# Designing a minibinder against a DUF2513 domain-containing protein

The target was a DUF2513 domain-containing protein from Gammaproteobacteria.

Target sequence: MERDQKLLMKILEVCIKNSDDWKLDLSAKDIRGKFSSAECVHWSGVVVDGHIELLVDLGCINVEGEAPDIRIQRVTNAGYNYLDRSRRLSLRSSELPIH

Starting minibinder: NPPMTPELIEEAKALLVKARMQRDDGGDEYDFVEEDYEIIKKLIPYLGEEYALELERRKGKGGENIYVYNASTEEDREFYERVIRRLEEVLRNA

Modelled complex:
């Protein structure tokens, strides 16, 4: 499965937007439910699940539970930094909005 | 009404996918976002006057668009069910 940087960014953005006092309790379905309809068609539930796991591997989010019942609890400092760097790269040289 | 463009047809199909996800998952909270919202407005002429009136009724008090929030009440769920069925009809005939 190929990484989709736009999806990694989108997951982090949804997490940050929906955090309360730096804390979350979001499932993969909750995350995808905050996407636009076009994004829901573009990124399947399986793809979103896989990218949540990639963000865990990267240290960008902390989770509880195990697949398929992972719940995102917090975005780490590394997650904020990843999003900041990704936003700068996306603004400079994106050929397509969807990879 | 003019025929739906291929682009609007594809946007309607995407909206239907998300609306079905909300209906089918039951306990999860899905939000329509601003982009979905703009599609819904373009679809009102094809959905029919009934849905235009219901949209205005749900939007009116407090100024919020009804498609920003998931179906959190039985009434909201029934509204989404009606919109889904109408979208299916419109797409079937498109």
């Amino acid at each position: 499965m190929e990484r989709d940087q736009k999806l990694l960014m989108k997951i982090l953005e949804v997490c940050i937007k929906n955090s309360d006092d730096w804390k979350l309790d979001l499932s993969a379905k909750d995350i995808r439910g905050k996407f636009s309809s076009a994004e829901c068609v573009h990124w399947s539930g399986v793809v979103v699940d896989g990218h949540i796991e990639l963000l865990v591997d990267l240290g960008c989010i902390n989770v509880e539970g195990e697949a398929p019942d992972i719940r995102i609890q917090r975005v780490t400092n590394a997650g904020y930094n990843y999003l900041d760097r990704s936003r700068r790269l996306s603004l400079r040289s994106s050929e397509l909005p969807i990879h | 009404n003019p025929p739906m463009t291929p682009e609007l047809i594809e946007e309607a199909k995407a909206l239907l996918v998300k609306a079905r996800m909300q209906r089918d998952d039951g306990g999860d909270e899905y939000d329509f976002v601003e982009e979905d919202y703009e599609i819904i407005k373009k679809l009102i002429p094809y959905l029919g006057e009934e849905y235009a009136l219901e949209l205005e009724r749900r939007k009116g008090k407090g100024g919020e668009n009804i498609y920003v929030y998931n179906a959190s009440t039985e009434e909201d769920r029934e509204f989404y069910e009606r919109v889904i069925r109408r979208l299916e009809e419109v797409l079937r005939n498109a």

All structures and binding effects here were computed rather than measured, and may be mistaken.

Variant 1. The starting design, serving as the first lead, received L to F at position 15, D to N at position 31 and F to E at position 32. Binder L15 and F32 had grazed target S37, while D31, on the first strand, had made a backbone-to-backbone hydrogen bond with target G33 and a salt bridge with target K34. The prediction flagged this variant as probably far looser than the current lead, and it was dropped. It had no reliable modelled pose. Asparagine lacks the charge for a salt bridge, but either accompanying replacement could also have been responsible.

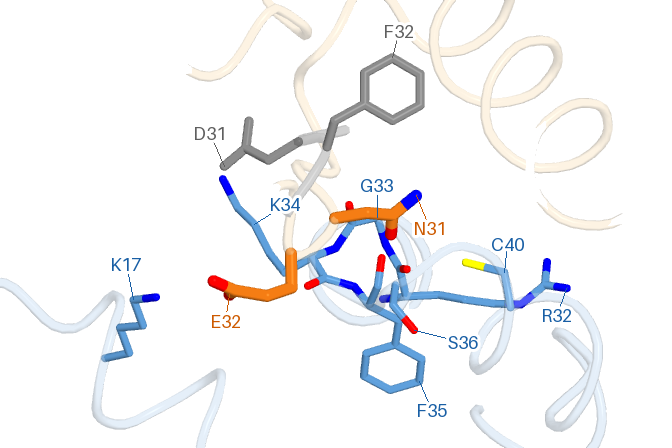
D31N and F32E overlaid on the earlier pose near target G33, K34 and S36, with old side chains gray, new ones orange and target residues blue. Here and below, any dashes link polar atoms that lie close in one sampled model; the discussion ignores those that don't recur across predictions.

Variant 2. The replacements were D to N at position 28, D to L at position 31 and D to S at position 36. Binder D28 had no lasting target contact, and D31 had paired with target G33 and K34. D36, in the second helix, had rested against target S36 and hydrogen-bonded to target S37, including its backbone. This variant looked like a large step backward in the prediction and was set aside. Its position on the target was uncertain. Leucine cannot pair with a lysine's charge, and serine may be too short to reach target S37, though neither effect was isolated.

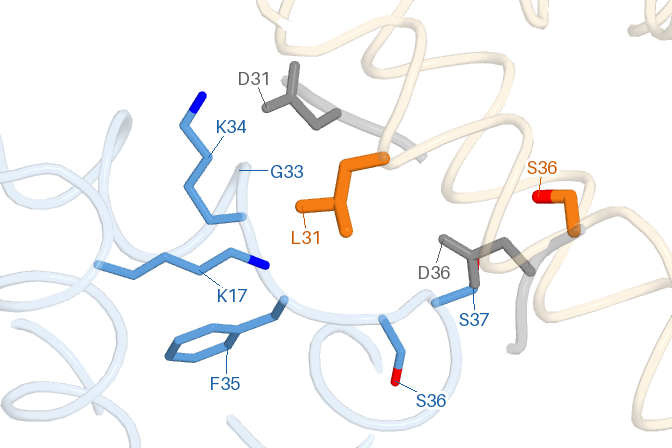
D31L and D36S overlaid on the earlier pose near target G33, K34, S36 and S37.

Variant 3. This variant combined A to W at position 14, L to Y at position 15 and D to S at position 36. All of the old residues had met target S37: A14 by packing from the first helix, L15 only marginally and D36 through hydrogen bonds. Predicted binding was much lower, so the lead stayed. No dependable complex emerged. Tryptophan may have crowded a space suited to a methyl group, while serine gave up the carboxylate facing the same target residue.

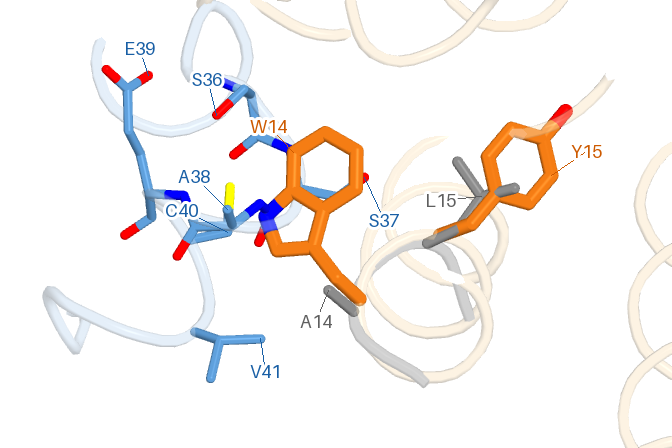
A14W and L15Y overlaid on the earlier pose near target S37, A38 and V41.

Variant 4. The replacements were A to V at position 14, D to N at position 28 and F to M at position 32. Binder A14 had sat against target S37, F32 had brushed it, and D28 had made no consistent contact. Together they were predicted to destabilize the complex severely, and none was kept. The binder could not be placed with confidence. Valine branches right beside the backbone and might not fit where alanine did, although losing the aromatic ring at position 32 could also have disturbed the fold.

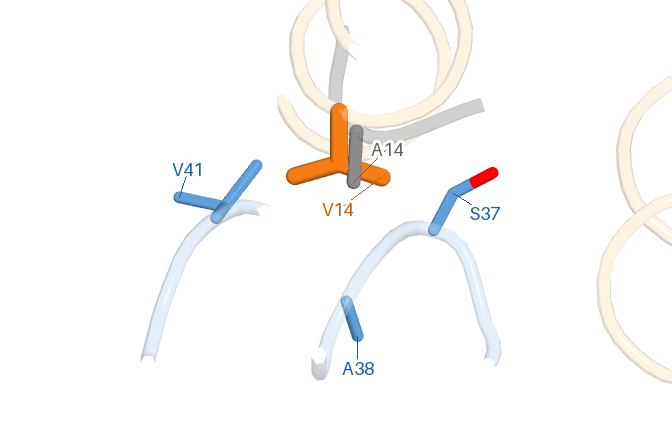
A14V near target S37, A38 and V41.

Variant 5. This variant carried L to R at position 15, K to R at position 18 and D to E at position 28. Binder K18, in the first helix, had hydrogen-bonded to the backbone of target F35 and lain against target S37. L15 had skimmed that serine, and D28 had no regular partner. Predicted affinity decreased sharply relative to the current lead, which was retained. There was no trustworthy pose to inspect. Arginine keeps lysine's charge, but its broad, flat tip may suit that backbone site less well, and the other replacements could have contributed.

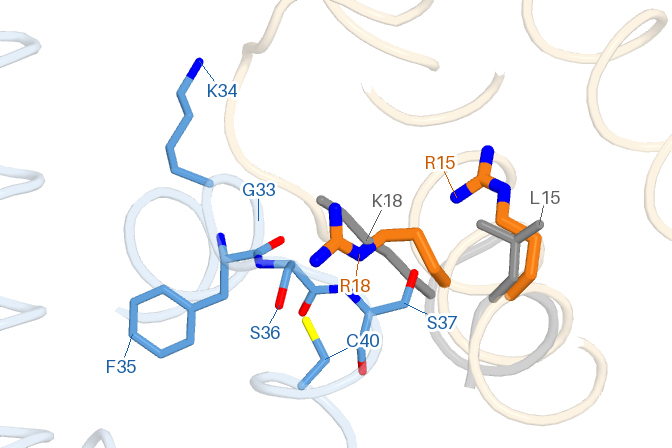
K18R and L15R overlaid on the earlier pose near target F35, S37 and C40.

Variant 6. The only replacement was M to V at position 21, in the first helix, where methionine had nestled against target R32 and C40. It was flagged as probably binding far more loosely than the current lead and was discarded. The model gave no convincing placement. Methionine's long, flexible side chain likely spanned the gap to both target residues, which a short, branched valine could not do. Valine is also less favorable in a helix.

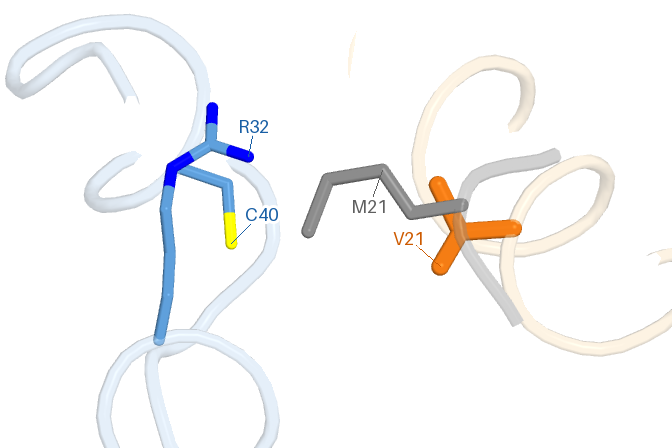
M21V near target R32 and C40.

Variant 7. The replacements were A to E at position 14, Y to S at position 30 and F to T at position 32. Binder A14 had contacted target S37, Y30 had leaned on target G33, and F32 had only just reached target S37. In the model this looked like a major setback, and the lead did not change. The pose was unresolved. A larger, charged side chain at position 14 and the removal of aromatic rings from the first strand were both plausible causes.

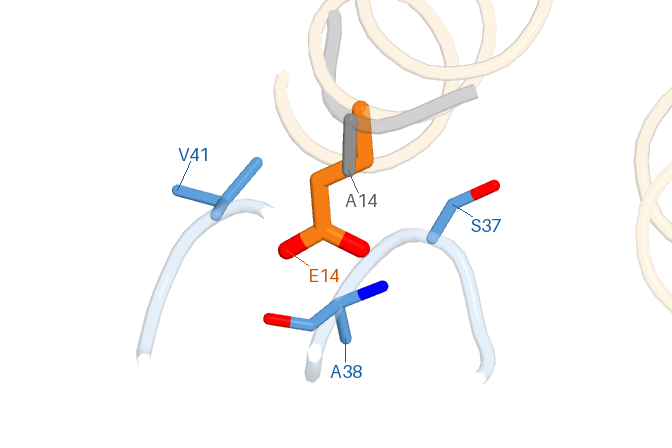
A14E overlaid on the earlier pose near target S37, A38 and V41.

Variant 8. This variant had just D to E at position 36. The aspartate had lain against target S36 and made hydrogen bonds to target S37. Computed binding was far lower, and the replacement was not kept. No well-defined complex was obtained. Glutamate has the same charge with an extra methylene, so the site probably depended on exact placement of the carboxylate. Target S37 lies at the start of a helix, where exposed backbone NH groups often favor a well-positioned aspartate.

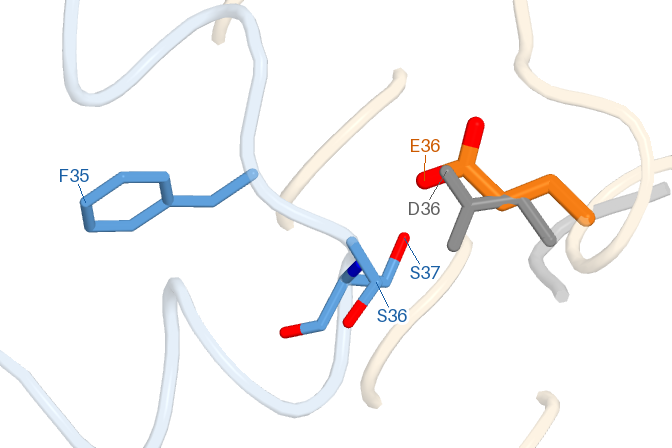
D36E overlaid on the earlier pose near target F35, S36 and S37.

Variant 9. The single replacement was D to E at position 28, a binder loop residue without a persistent target contact. It was predicted to leave the stability of the complex about unchanged, and the lead stayed. The new glutamate came close to the like-charged target D30, and binder D31 lost its backbone hydrogen bond to target G33 and its salt bridge with target K34. Those D31 contacts therefore seemed dispensable here. The result also pointed toward the two arginines as the likelier trouble in variant 5.

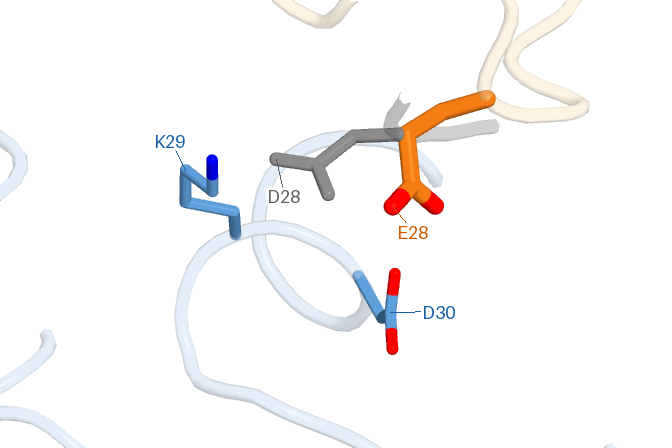
D28E near target K29 and D30.

Variant 10. This variant made only A to T at position 14, where the alanine's methyl group had rested on target S37. Against the current lead, expected affinity decreased steeply, and alanine was retained. The binder had no credible pose. Even this modest enlargement was poorly tolerated on its own. Taken with the variants containing tryptophan, valine and glutamate, it suggested that little room was available between the binder's first helix and target S37.

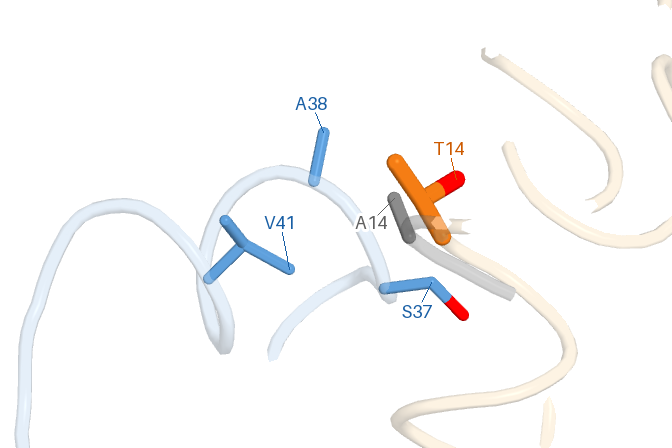
A14T near target S37, A38 and V41.

Variant 11. The replacement was Y to F at position 69, on the binder's third strand, where tyrosine had no stable contact with the target. The prediction flagged it as probably tighter, and it became the current lead. F69 also stayed clear of the target. Elsewhere, binder K18 gained packing with target G33 and binder D25 with target K29, while Y30's packing and D31's backbone hydrogen bond with target G33 disappeared. Removing the hydroxyl may have subtly altered the binder's own packing, but no direct contact explained the gain.

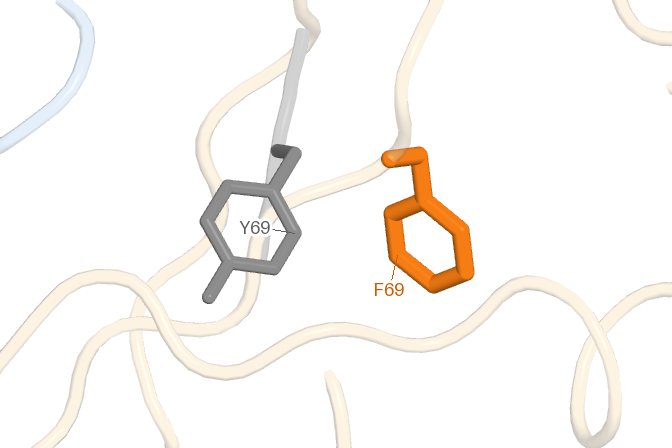
Y69F, with the old binder overlaid on the new pose and no target residue near enough to draw.

Variant 12. The lead, now carrying F69, received M to F at position 21 and D to Y at position 31. Binder M21 had fitted against target R32 and C40, and D31 had touched target G33 and formed a salt bridge with target K34. The pair looked like a big step backward in predicted binding and was dropped. The modelled placement was unreliable. A rigid ring may have been unable to follow methionine's path, consistent with the shape sensitivity seen with valine, although the tyrosine could share the blame.

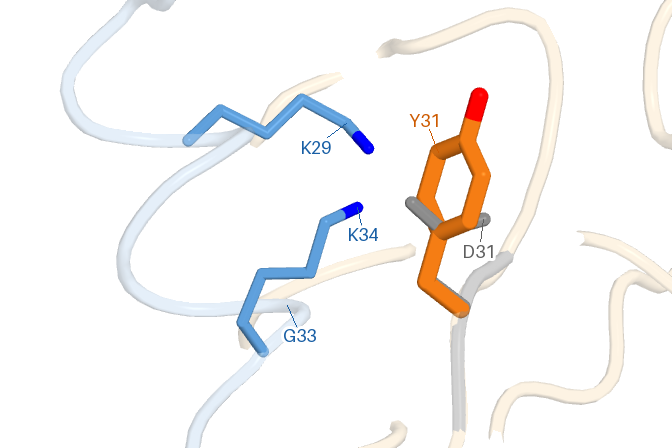
D31Y overlaid on the earlier pose near target K29, G33 and K34.

Variant 13. The replacements were R to K at position 77 and Y to H at position 80, both in the third helix, and A to V at position 94, the binder's last residue. None of the old residues had a sustained target contact. Predicted binding was much lower, and the lead was unchanged. The new residues made no steady contact either. Binder Y30 regained its packing with target G33, while K18 lost both its packing there and a hydrogen bond to that residue's backbone. An indirect effect through the fold was possible, but the contacts did not reveal which replacement mattered.

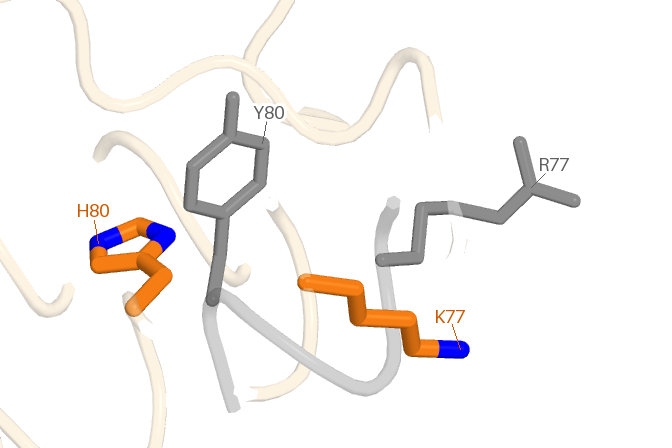
R77K and Y80H, with no target residue near enough to draw.

Variant 14. This variant combined L to I at position 15, Q to N at position 22 and E to K at position 54. Binder L15 had grazed target S37, Q22 had brushed target K29 and G33, and E54, in a loop, had no regular partner on the target. The set was predicted to stabilize the complex, and all three passed into the current lead. I15 still only skimmed target S37, and N22 and K54 made no lasting contact. Binder V17 gained packing with target C40, D36 with target S37 and K61 with target N18, while K18 lost its packing with target G33. The binder may have seated more snugly, but no single replacement could be credited.

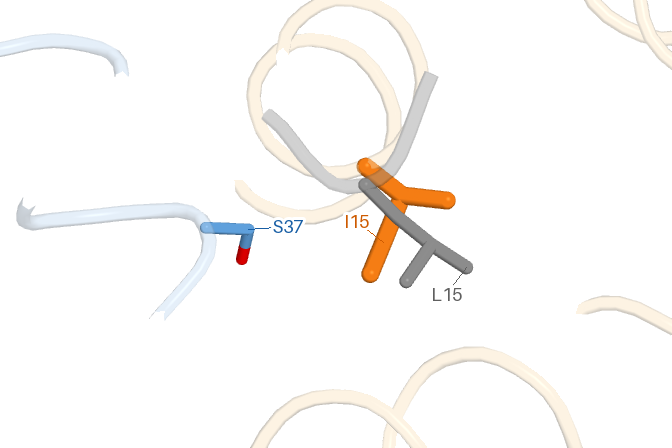
L15I near target S37.

Variant 15. The replacements were V to I at position 17, K to R at position 18 and K to E at position 61. Binder V17 had lain against target C40 and V41, and K61, in a loop, against target N18. K18 had hydrogen-bonded to the backbone of target G33 and F35 while touching target S37 and C40. Modelled affinity decreased greatly from that of the current lead, and the variant was discarded. No pose was well supported. Extra bulk at adjacent helix positions may have crowded the area around target C40, and the charge reversal at position 61 could have added to the loss.

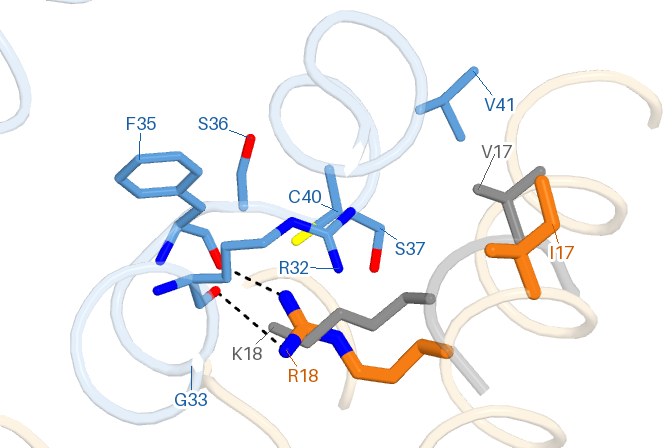
K18R and V17I near target G33, F35, C40 and V41.

Variant 16. This variant carried K to R at position 18, V to I at position 33 and E to M at position 35. Binder K18 had bonded to the backbone of target G33 and F35, V33 had contacted target K34 and S36, and E35 had rested on target S36. It was flagged as probably much looser than the current lead, which stayed in place. The complex could not be modelled with confidence. Every variant with arginine at position 18 had fared badly, suggesting that lysine's slim shape mattered, though that replacement was never tested alone.

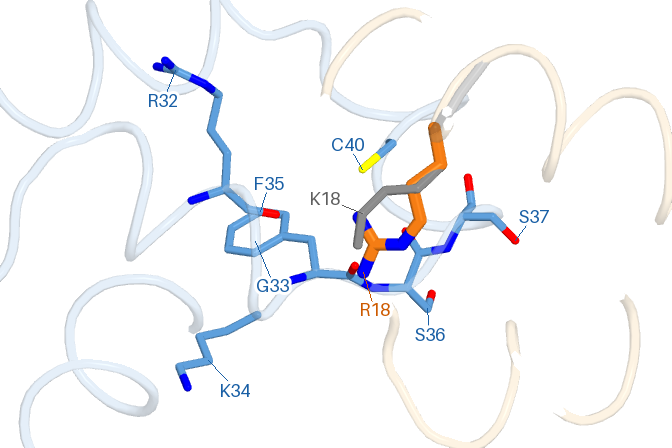
K18R overlaid on the earlier pose near target G33, F35, S37 and C40.

Variant 17. The replacements were G to P at position 27 and A to V at position 94. Binder G27, in a loop, had made glancing contact with target K29, and A94 had no steady contact. In the prediction this looked like an improvement, and it became the current lead. Neither new residue engaged the target consistently. Binder D31 re-formed its salt bridge with target K34, and K61 gained a hydrogen bond to the backbone of target S19. Binder E29 lost a backbone hydrogen bond to target K29, and the packing of D31 with target G33 and of V33 with target K34 disappeared. Proline may have stiffened the loop, but its effect was not separated from that of V94, which had also appeared in variant 13.

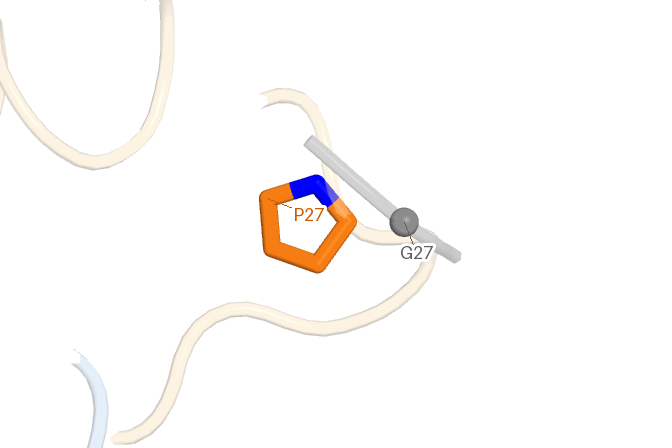
G27P, with the old binder overlaid on the new pose and no target residue near enough to draw.

Variant 18. This variant combined V to M at position 17 with D to N at position 36. Binder V17 had sat against target C40 and V41, and D36 had contacted target S36 and S37, hydrogen-bonding to the latter. Predicted binding was far lower, and neither replacement was kept. No reliable pose was found. Asparagine matches aspartate in size but is uncharged and a weaker hydrogen-bond acceptor, so the site may need charge as well as geometry. The longer methionine might equally have crowded target C40 and V41.

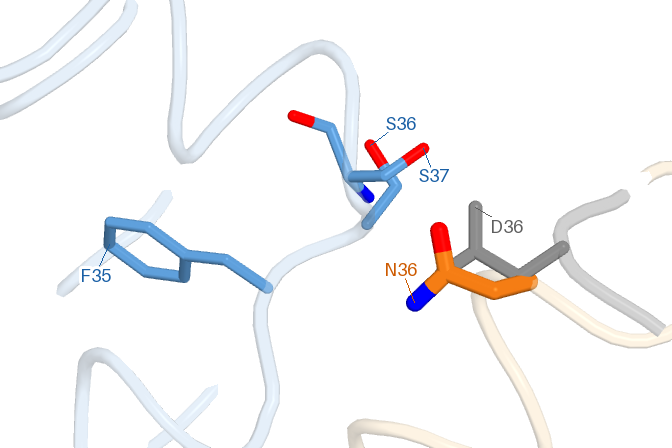
D36N overlaid on the earlier pose near target F35, S36 and S37.

The best design overall was variant 17, with a confidently modelled interface and far better predicted binding than the start. It carried Y to F at position 69, L to I at position 15, Q to N at position 22, E to K at position 54, G to P at position 27 and A to V at position 94.

Final sequence: NPPMTPELIEEAKAILVKARMNRDDGPDEYDFVEEDYEIIKKLIPYLGEEYALKLERRKGKGGENIYVFNASTEEDREFYERVIRRLEEVLRNV

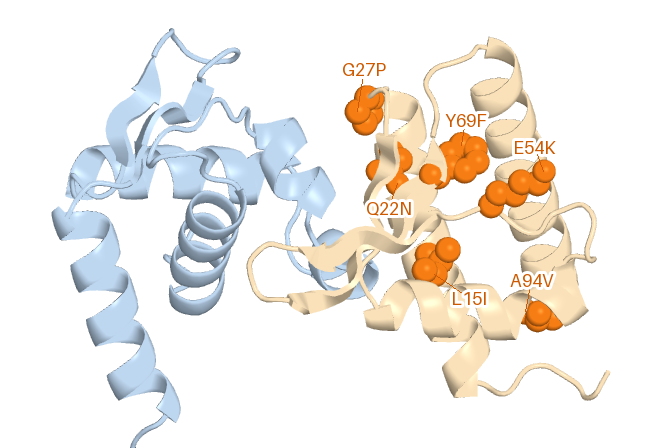
The whole final complex, with the target pale blue, the binder pale orange and side chains that differ from the start as orange spheres.

The predictions favored a close fit to the target stretch from K29 to V41, especially around S37 and C40. On the binder, that meant a very small side chain at position 14 against target S37, a long, flexible methionine at position 21 against target R32 and C40, and aspartate at position 36 to hydrogen-bond with target S37. Single replacements supported each of these. On the weaker evidence of combined replacements, the predictions also favored a compact valine at position 17 against target C40 and V41, and lysine at position 18 to reach the backbone of target G33 and F35.

Around that center, the final model paired binder D25 with target R32 and binder D31 with target K34 in salt bridges, rested binder V33 on target S36, and hydrogen-bonded binder K61 to the backbone of target S19. The predicted gains all came from positions at the edge of the interface or away from it, although distant replacements could also be costly. The predictions argued against enlarging position 14, shortening position 21 or lengthening position 36, and for caution with even conservative replacements among the central contacts.